The surface that the nanobody covered on its target, a HicA family toxin of a type II toxin-antitoxin system, consisted mainly of a strand, its flanking loops and a neighboring helix.

Target sequence: MPKLNPVSRKELMRKLKAFGFAGPFSGGNHPYFENNSERIFIPNPHGRDIGIPILKQMLKQLRISRDRFLKL

Starting nanobody: QVQLVETGGGLVQTGGSLRLSCKASGRDPRVIATGWFRQAPGKERDFVAKISRRGDTTTYADSVKGRFTISRDNASNMVYLLMNNLKPEDTAVYYCAAETRKRLGGIIIVKYEYWGQGTQVTVSS

This is the structural model for those sequences.
């Protein structure tokens, strides 16, 4: 079974687009992505990779399966 | 945990007015805004309007600007949508929804987490 790994902020942004989020938009100090009912802000776009615990919570909140996230 | 119940839908003639009400019960301190969405048969659910928790910021879809007014009464936990100059294309089920903000370390998610059951608005010719 494929496992989650940390992802760069660039890769996260690419995957969010693949899931149908539009972006990036500038909303003041933080870039964000959005769909019809959700917005995701990614502070510190030049920061460290997004770790597995944060990714798991993000996928749960967005109702995206691990398998779909990994495929894209 | 928040429950939302919409009232005020019905049948109205073109050019008429309706006021929808959304009663919130329960608590979630992460709620930052309440909005209205609508869904006509066979179409996607569309944003209509939202109002911030404090009531100081409002946003409207272009199709309803100048005709609809969103307002709130925090003492009664009510949000209202006053719909004036209604048109047949406004016919839809109208949903109240509460928007939450959640911080997940290096990511912030804002989404409409709570939804009402909807109230039908029908605008006749």

Residues are numbered sequentially along each chain, without an antibody numbering scheme. The binder's CDR3 loop ran along the target's S37 to F41, forming backbone hydrogen bonds, and reached over to the helix carrying I54, Q57, M58, Q61 and L62. All structures and effects described here are computer predictions, untested by experiment.

Each step made one or more substitutions in the template, the best design up to that point, and was judged against it. The starting nanobody was the first template.

## Step 1: I107E

The binder's I107, which sat against the target's L12, I50, I54 and M58, became glutamate. Computed binding went down sharply, and the template was kept. The variant had no reliable placement on the target, probably because a charge is costly to bury among nonpolar side chains.

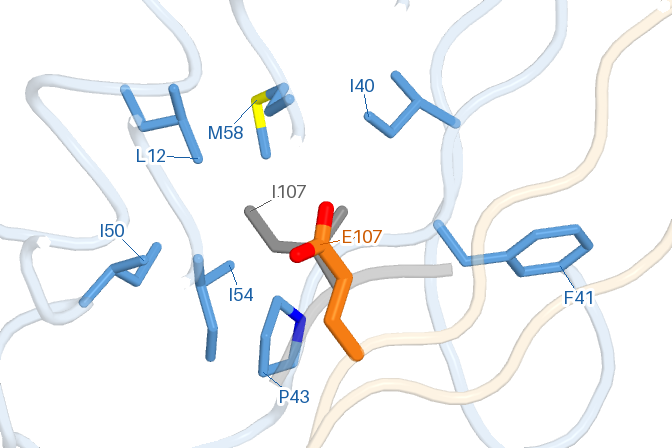
I107E near the target's L12, I50, I54 and M58, with the old side chain gray, the new one orange and target residues blue. Throughout, dashed lines are the polar contacts of just the one model drawn; the text follows the consensus of the predictions, so the two can differ.

## Step 2: I107T

Threonine took the place of the same isoleucine in that hydrophobic patch. Again computed binding went far down. Of the four target partners, T107 retained only M58, although the binder's I109 picked up I40. Threonine is branched like isoleucine, but was likely too short and polar to fill the space.

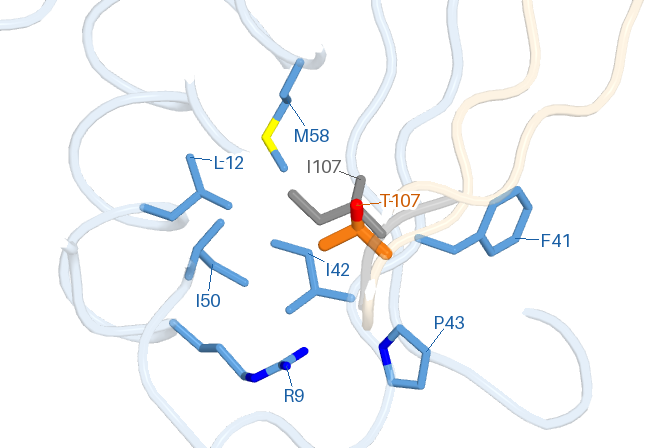
I107T with target residues including L12, I42, I50 and M58.

## Step 3: G105V

This substitution added a side chain at the binder's G105, which only grazed the target's I54. Computed binding stayed about level, so the template remained. V105 and the binder's L104 both settled against I54, but I107 lost it, and K102 lost its hydrogen bond to the target's Q61. The gains and losses may have canceled.

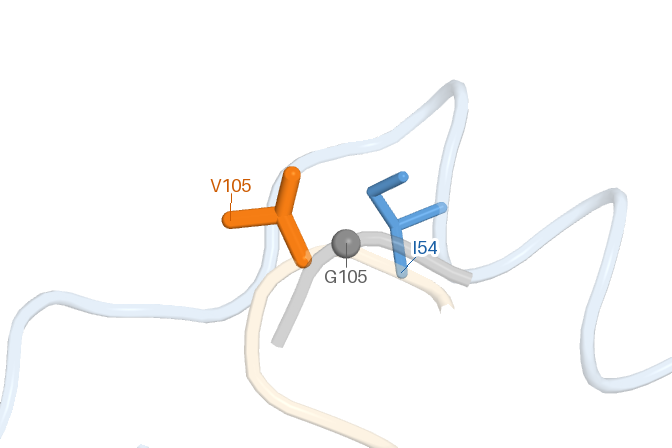
G105V beside the target's I54.

## Step 4: I109W

The binder's I109, nestled against the target's M58, Q61 and L62, was enlarged to tryptophan. There was no real change in computed binding, and the substitution was not kept. W109 held all three partners, added I40 and E38, and hydrogen-bonded to E38. Nearby, I107 traded the target's I54 for I42, and L104 lost M58. The site apparently had room for a large ring, at some cost to the neighbors.

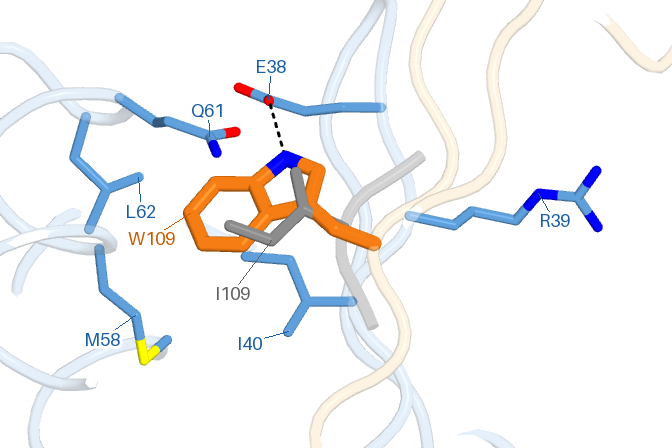
I109W among the target's E38, I40, M58, Q61 and L62.

## Step 5: L104T

The binder's L104 lay across Q57 and M58 on the target helix. With threonine there, computed binding went down. T104 touched I54 and Q57 but no longer M58, and the binder's K111 lost a hydrogen bond to Q61. A small polar side chain probably covered this face of the helix less well.

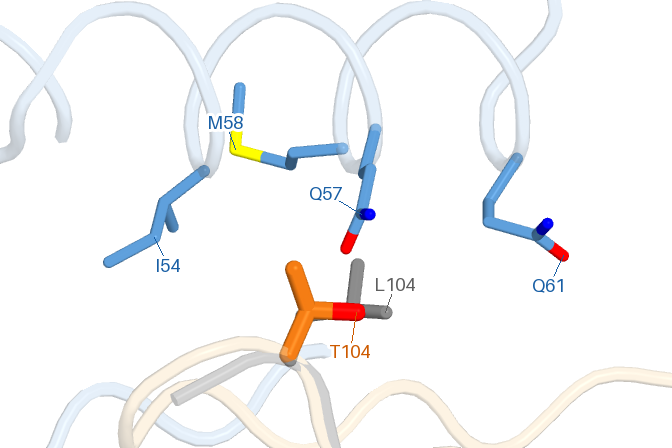
L104T with the target's I54, Q57, M58 and Q61.

## Step 6: G106A+Y112Q

The binder's G106 hovered near the target's R9, P43 and several nonpolar residues, while Y112 rested on S37 and shared a backbone hydrogen bond with it. The pair left computed binding essentially unchanged and was set aside. A106 remained as loosely engaged as glycine, and Q112 preserved both interactions with S37, consistent with position 112 working largely through its backbone.

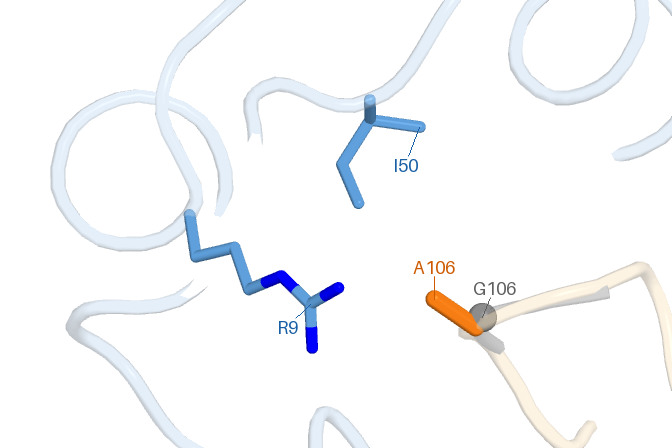
G106A near the target's R9 and I50.

## Step 7: E99F

Phenylalanine replaced the binder's E99, which formed a salt bridge with the target's R39. The result was a steep drop in computed binding. F99 found no lasting partner, V110 lost its side-chain contact with R39, and K102 and K111 each lost a hydrogen bond to Q61. Such scattered losses suggested that the ring disturbed the loop, so the missing salt bridge need not have been the whole cause.

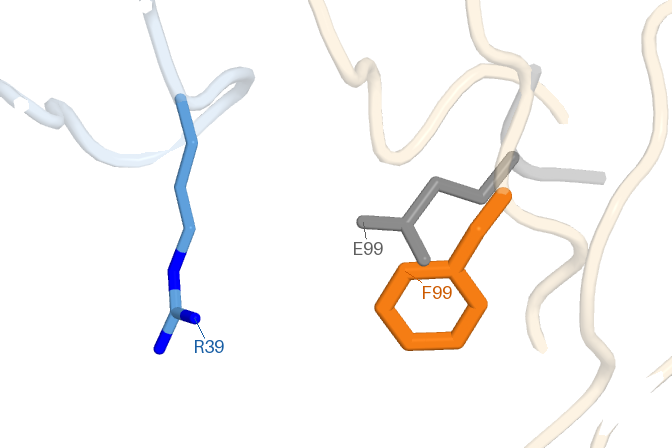
E99F with the target's R39.

## Step 8: L104N+I107V

Two binder residues changed together: L104, on the target's Q57 and M58, and I107, in the patch around I50. Computed binding went down a long way. N104 hydrogen-bonded to Q61 but left M58, while K102 and K111 each gave up a bond to Q61. V107 reached only M58, as threonine had. Both substitutions reduced nonpolar coverage, and either could have been responsible.

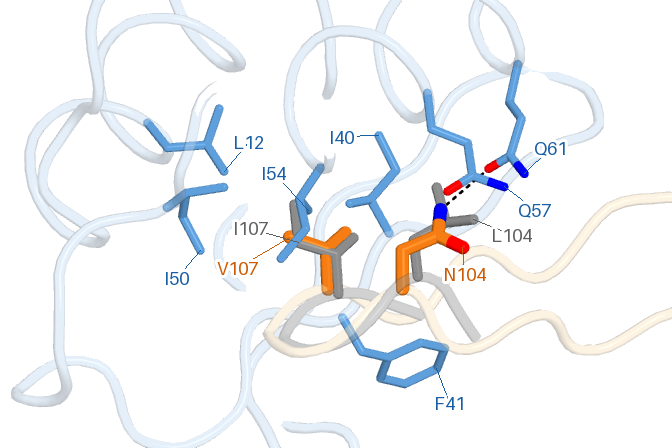
L104N+I107V with target residues including L12, I50, I54, Q57 and Q61.

## Step 9: L104V+G105K+K111E

This step altered the binder's L104 on the helix, G105 near I54, and K111, which leaned on the target's E38 and hydrogen-bonded to Q61, close to the like-charged R63. Down went computed binding, by a wide margin. With no dependable model of the complex, the contacts could not explain why. Repulsion between E111 and E38 was one possibility, and the shorter side chain at 104 another.

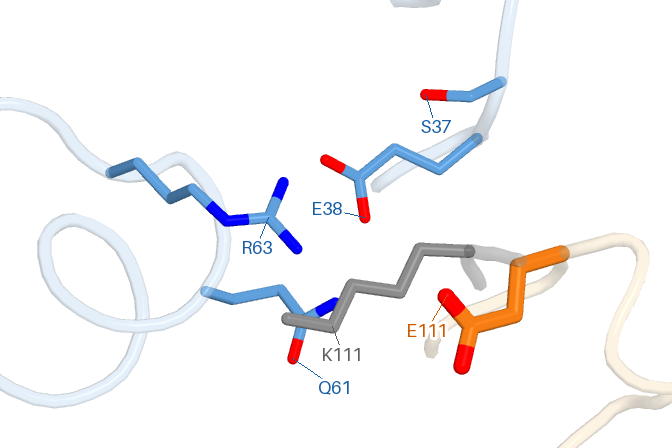
K111E with the target's S37, E38, Q61 and R63.

## Step 10: I109L+V110I+K111D

Three consecutive binder residues were replaced: I109 against the helix, V110 on the target's R39 and F41, and K111 between E38 and Q61. Computed binding went down. I110 behaved like valine, but L109 exchanged M58 for I40, and D111 abandoned Q61 and set its negative charge beside E38. The K102 bond to Q61 and the Y112 backbone bond to S37 also disappeared. Charge repulsion plausibly contributed, though it was not tested alone.

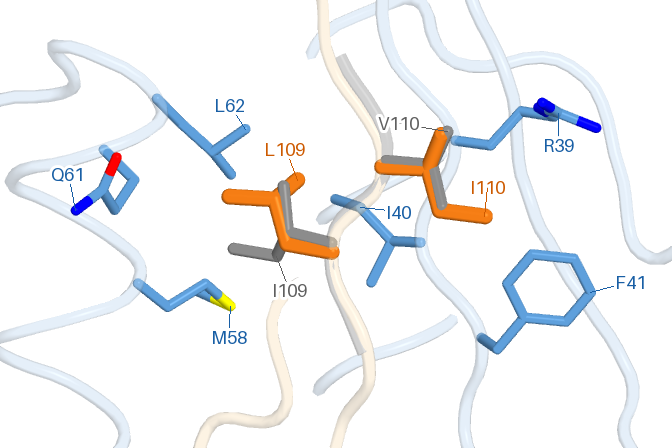
I109L+V110I with the target's R39, I40, F41, M58, Q61 and L62.

## Step 11: K102R+V110Y

The binder's K102 touched and hydrogen-bonded to the target's Q61, while V110 lay over R39 and F41 with a backbone bond to R39. Computed binding went up, and this variant became the template.

R102 and Y110 kept the same partners. Elsewhere, I109 gained I40, I108 lost its side-chain contact with F41, and K111 lost one bond to Q61. These shifts did not clearly explain the gain. Arginine offers more hydrogen-bond donors and tyrosine a broader surface, but neither could be credited separately.

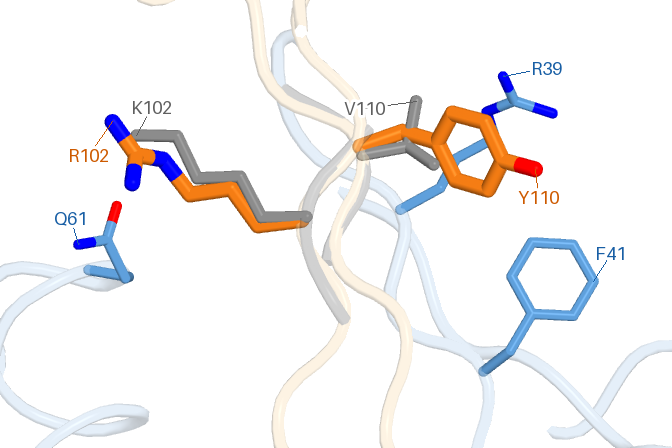
K102R+V110Y with the target's R39, F41 and Q61.

## Step 12: I109D+K111G

In the new template, the binder's I109 contacted the target's I40, M58, Q61 and L62, and K111 touched E38 and bonded to the backbone of Q61. Substituting both sent computed binding far down. No convincing bound arrangement emerged. Aspartate would bring a charge into a mostly nonpolar site, and glycine would remove the lysine's reach while loosening the backbone.

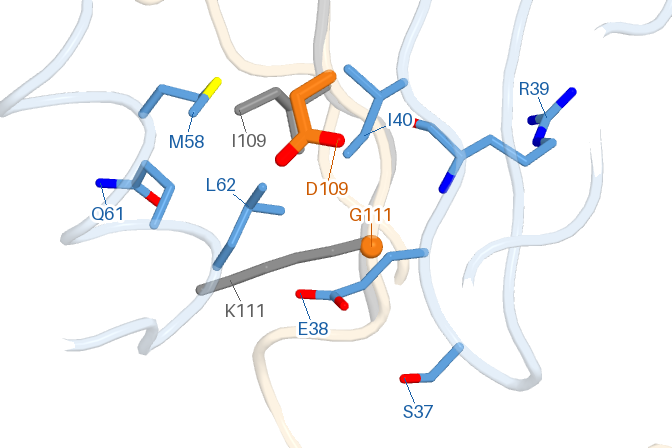
I109D+K111G laid onto the earlier design's pose, with target residues including E38, I40, M58, Q61 and L62.

## Step 13: I107L+I108V

Here the binder's I107 made firm contact only with the target's I50, and I108 formed a backbone bond with F41. Computed binding held steady, leaving the template in place. L107 reached L12, I42, I50, I54 and M58, and V108 kept the backbone bond. Leucine seemed an acceptable fit for the patch, although its wider contacts brought the pair no net benefit.

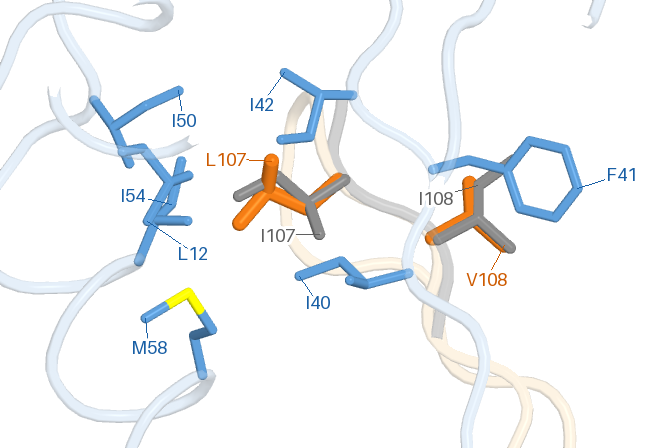
I107L+I108V with target residues including L12, F41, I42, I50, I54 and M58.

## Step 14: I107V+I108Y+I109L

All three isoleucines of this binder stretch changed: I107 on the target's I50, I108 paired with F41, and I109 between strand and helix. This time computed binding went down. Y108 added contacts with F41 and P43, but V107 merely brushed its surroundings and L109 lost M58. Poorer filling of the two hydrophobic sites likely outweighed anything the tyrosine offered.

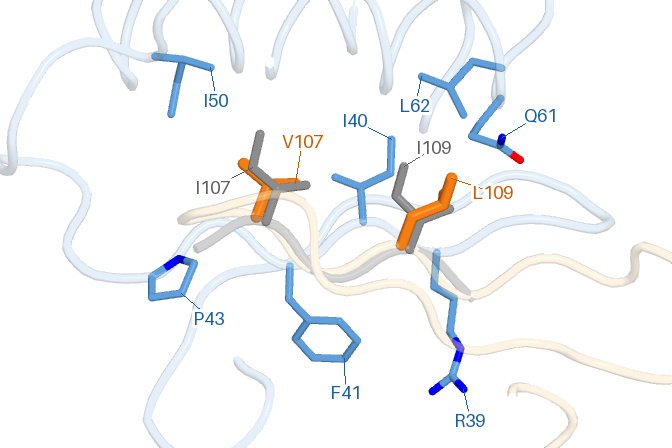
I107V+I109L with target residues including I40, F41, I50, Q61 and L62.

## Step 15: K111W+Y112N

The binder's K111 spanned the target's E38 and Q61, and Y112 paired with S37. Their replacement drove computed binding down heavily, and the complex could not be modelled with confidence. Since position 112 had accepted glutamine in step 6, suspicion fell more on the bulky, uncharged W111, though the two effects were not separated.

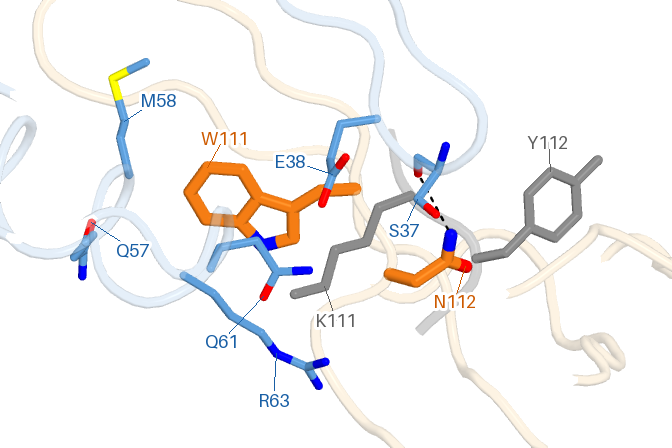
K111W+Y112N with target residues including S37, E38, Q61 and R63.

## Step 16: R102F+I109T

The binder's R102 hydrogen-bonded to the target's Q61, and I109 occupied the space bounded by I40, M58, Q61 and L62. Computed binding went down substantially. F102 still touched Q61, but its ring could not supply the hydrogen bond, and T109 only skimmed R39 and I40. The combined loss of a polar bond and a hydrophobic anchor probably accounted for the fall.

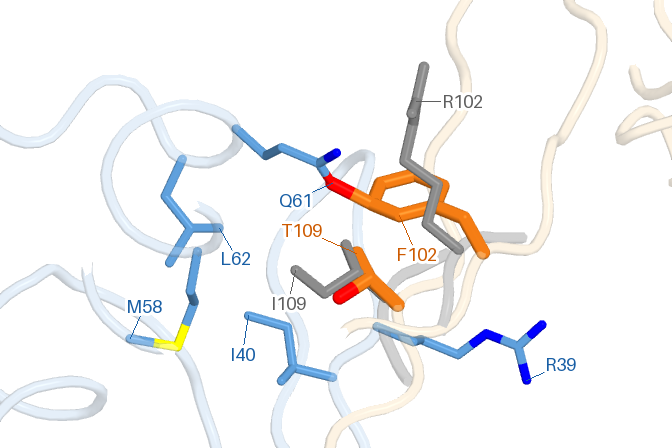
R102F+I109T with the target's R39, I40, M58, Q61 and L62.

## Step 17: L104F

Phenylalanine replaced the binder's L104, which still rested on the target's Q57 and M58. Computed binding went up, and the substitution entered the template. F104 kept both partners and extended to Q61. Around it, I107 gained M58 as I109 lost it, K111 came against Q61, and the binder's E113 formed a hydrogen bond to Q61. A broad nonpolar ring apparently covered the helix better, in keeping with the decline seen for threonine.

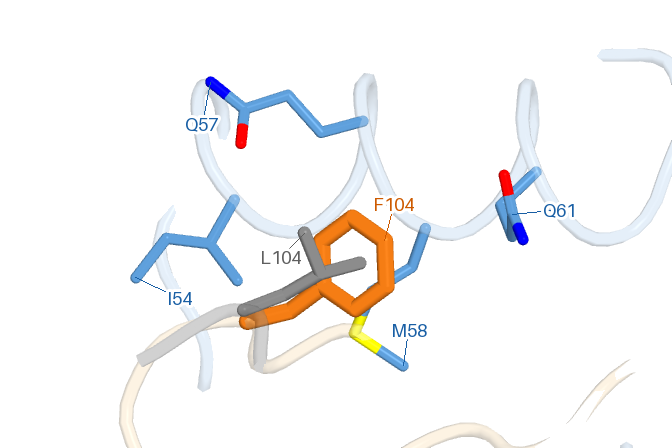
L104F with the target's I54, Q57, M58 and Q61.

## Step 18: G106N+Y110L+Y112F

The binder's G106 lightly touched the target's F41 and P43, Y110 covered R39 and F41, and Y112 paired with S37. With all three replaced, computed binding went up, and the variant became the template.

N106 hydrogen-bonded to the target's R9 and rested on P43, while L110 and F112 preserved their predecessors' interactions. I108 regained its side-chain contact with F41. The target's R39 lost both its salt bridge with E99 and its unfavorable proximity to the binder's K50. The new bond to R9 was a plausible contributor, but no variant isolated it.

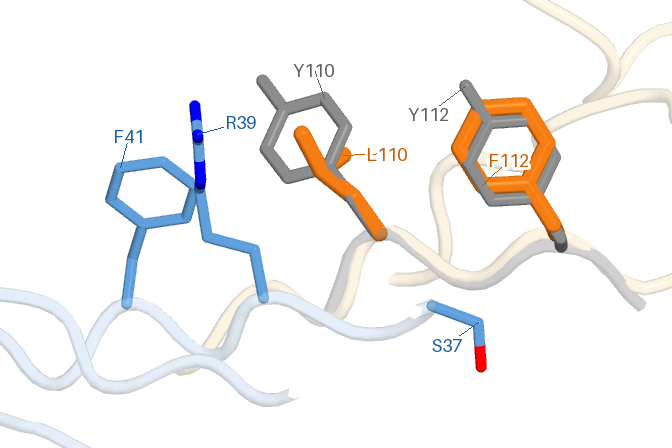
Y110L+Y112F with the target's S37, R39 and F41.

## What the predictions favored

The best design overall came from step 18 and differed from the start by K102R+L104F+G106N+V110L+Y112F. Its computed binding was far above that of the starting nanobody, and its interface was predicted with confidence.

Final nanobody: QVQLVETGGGLVQTGGSLRLSCKASGRDPRVIATGWFRQAPGKERDFVAKISRRGDTTTYADSVKGRFTISRDNASNMVYLLMNNLKPEDTAVYYCAAETRRRFGNIIILKFEYWGQGTQVTVSS

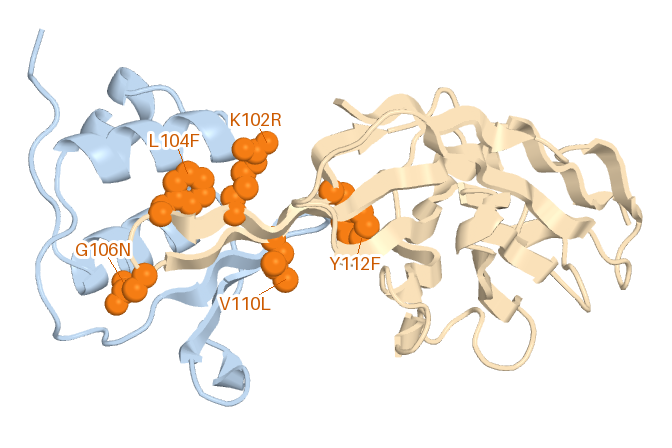
The final complex, with the target pale blue, the binder pale orange and side chains that differ from the start as orange spheres.

The predictions favored a CDR3 that paired its backbone at 108, 110 and 112 with the target's F41, R39 and S37. Side chains there had some latitude, with valine, tyrosine and leucine each serving at 110 in a template.

Hydrophobic coverage rested on three binder positions. Phenylalanine was preferred at 104, over the target's Q57, M58 and Q61. Position 107, facing I50 and M58, suited isoleucine or leucine. Position 109, against I40, M58 and L62, suited isoleucine and tolerated tryptophan, whereas both variants with leucine there declined.

Around this core, the favored design placed polar side chains: R102 and E113 bonded to the target's Q61, N106 bonded to R9, and K111 reached Q61 while forming a salt bridge with E38.

The predictions argued against small or polar residues at 104, 107 and 109, and against burying an acid at 107 or 109. Every variant that replaced K111 also declined, though much of this evidence came from combined substitutions. Phenylalanine at 99 was strongly disfavored, even though the best design did without the salt bridge from E99.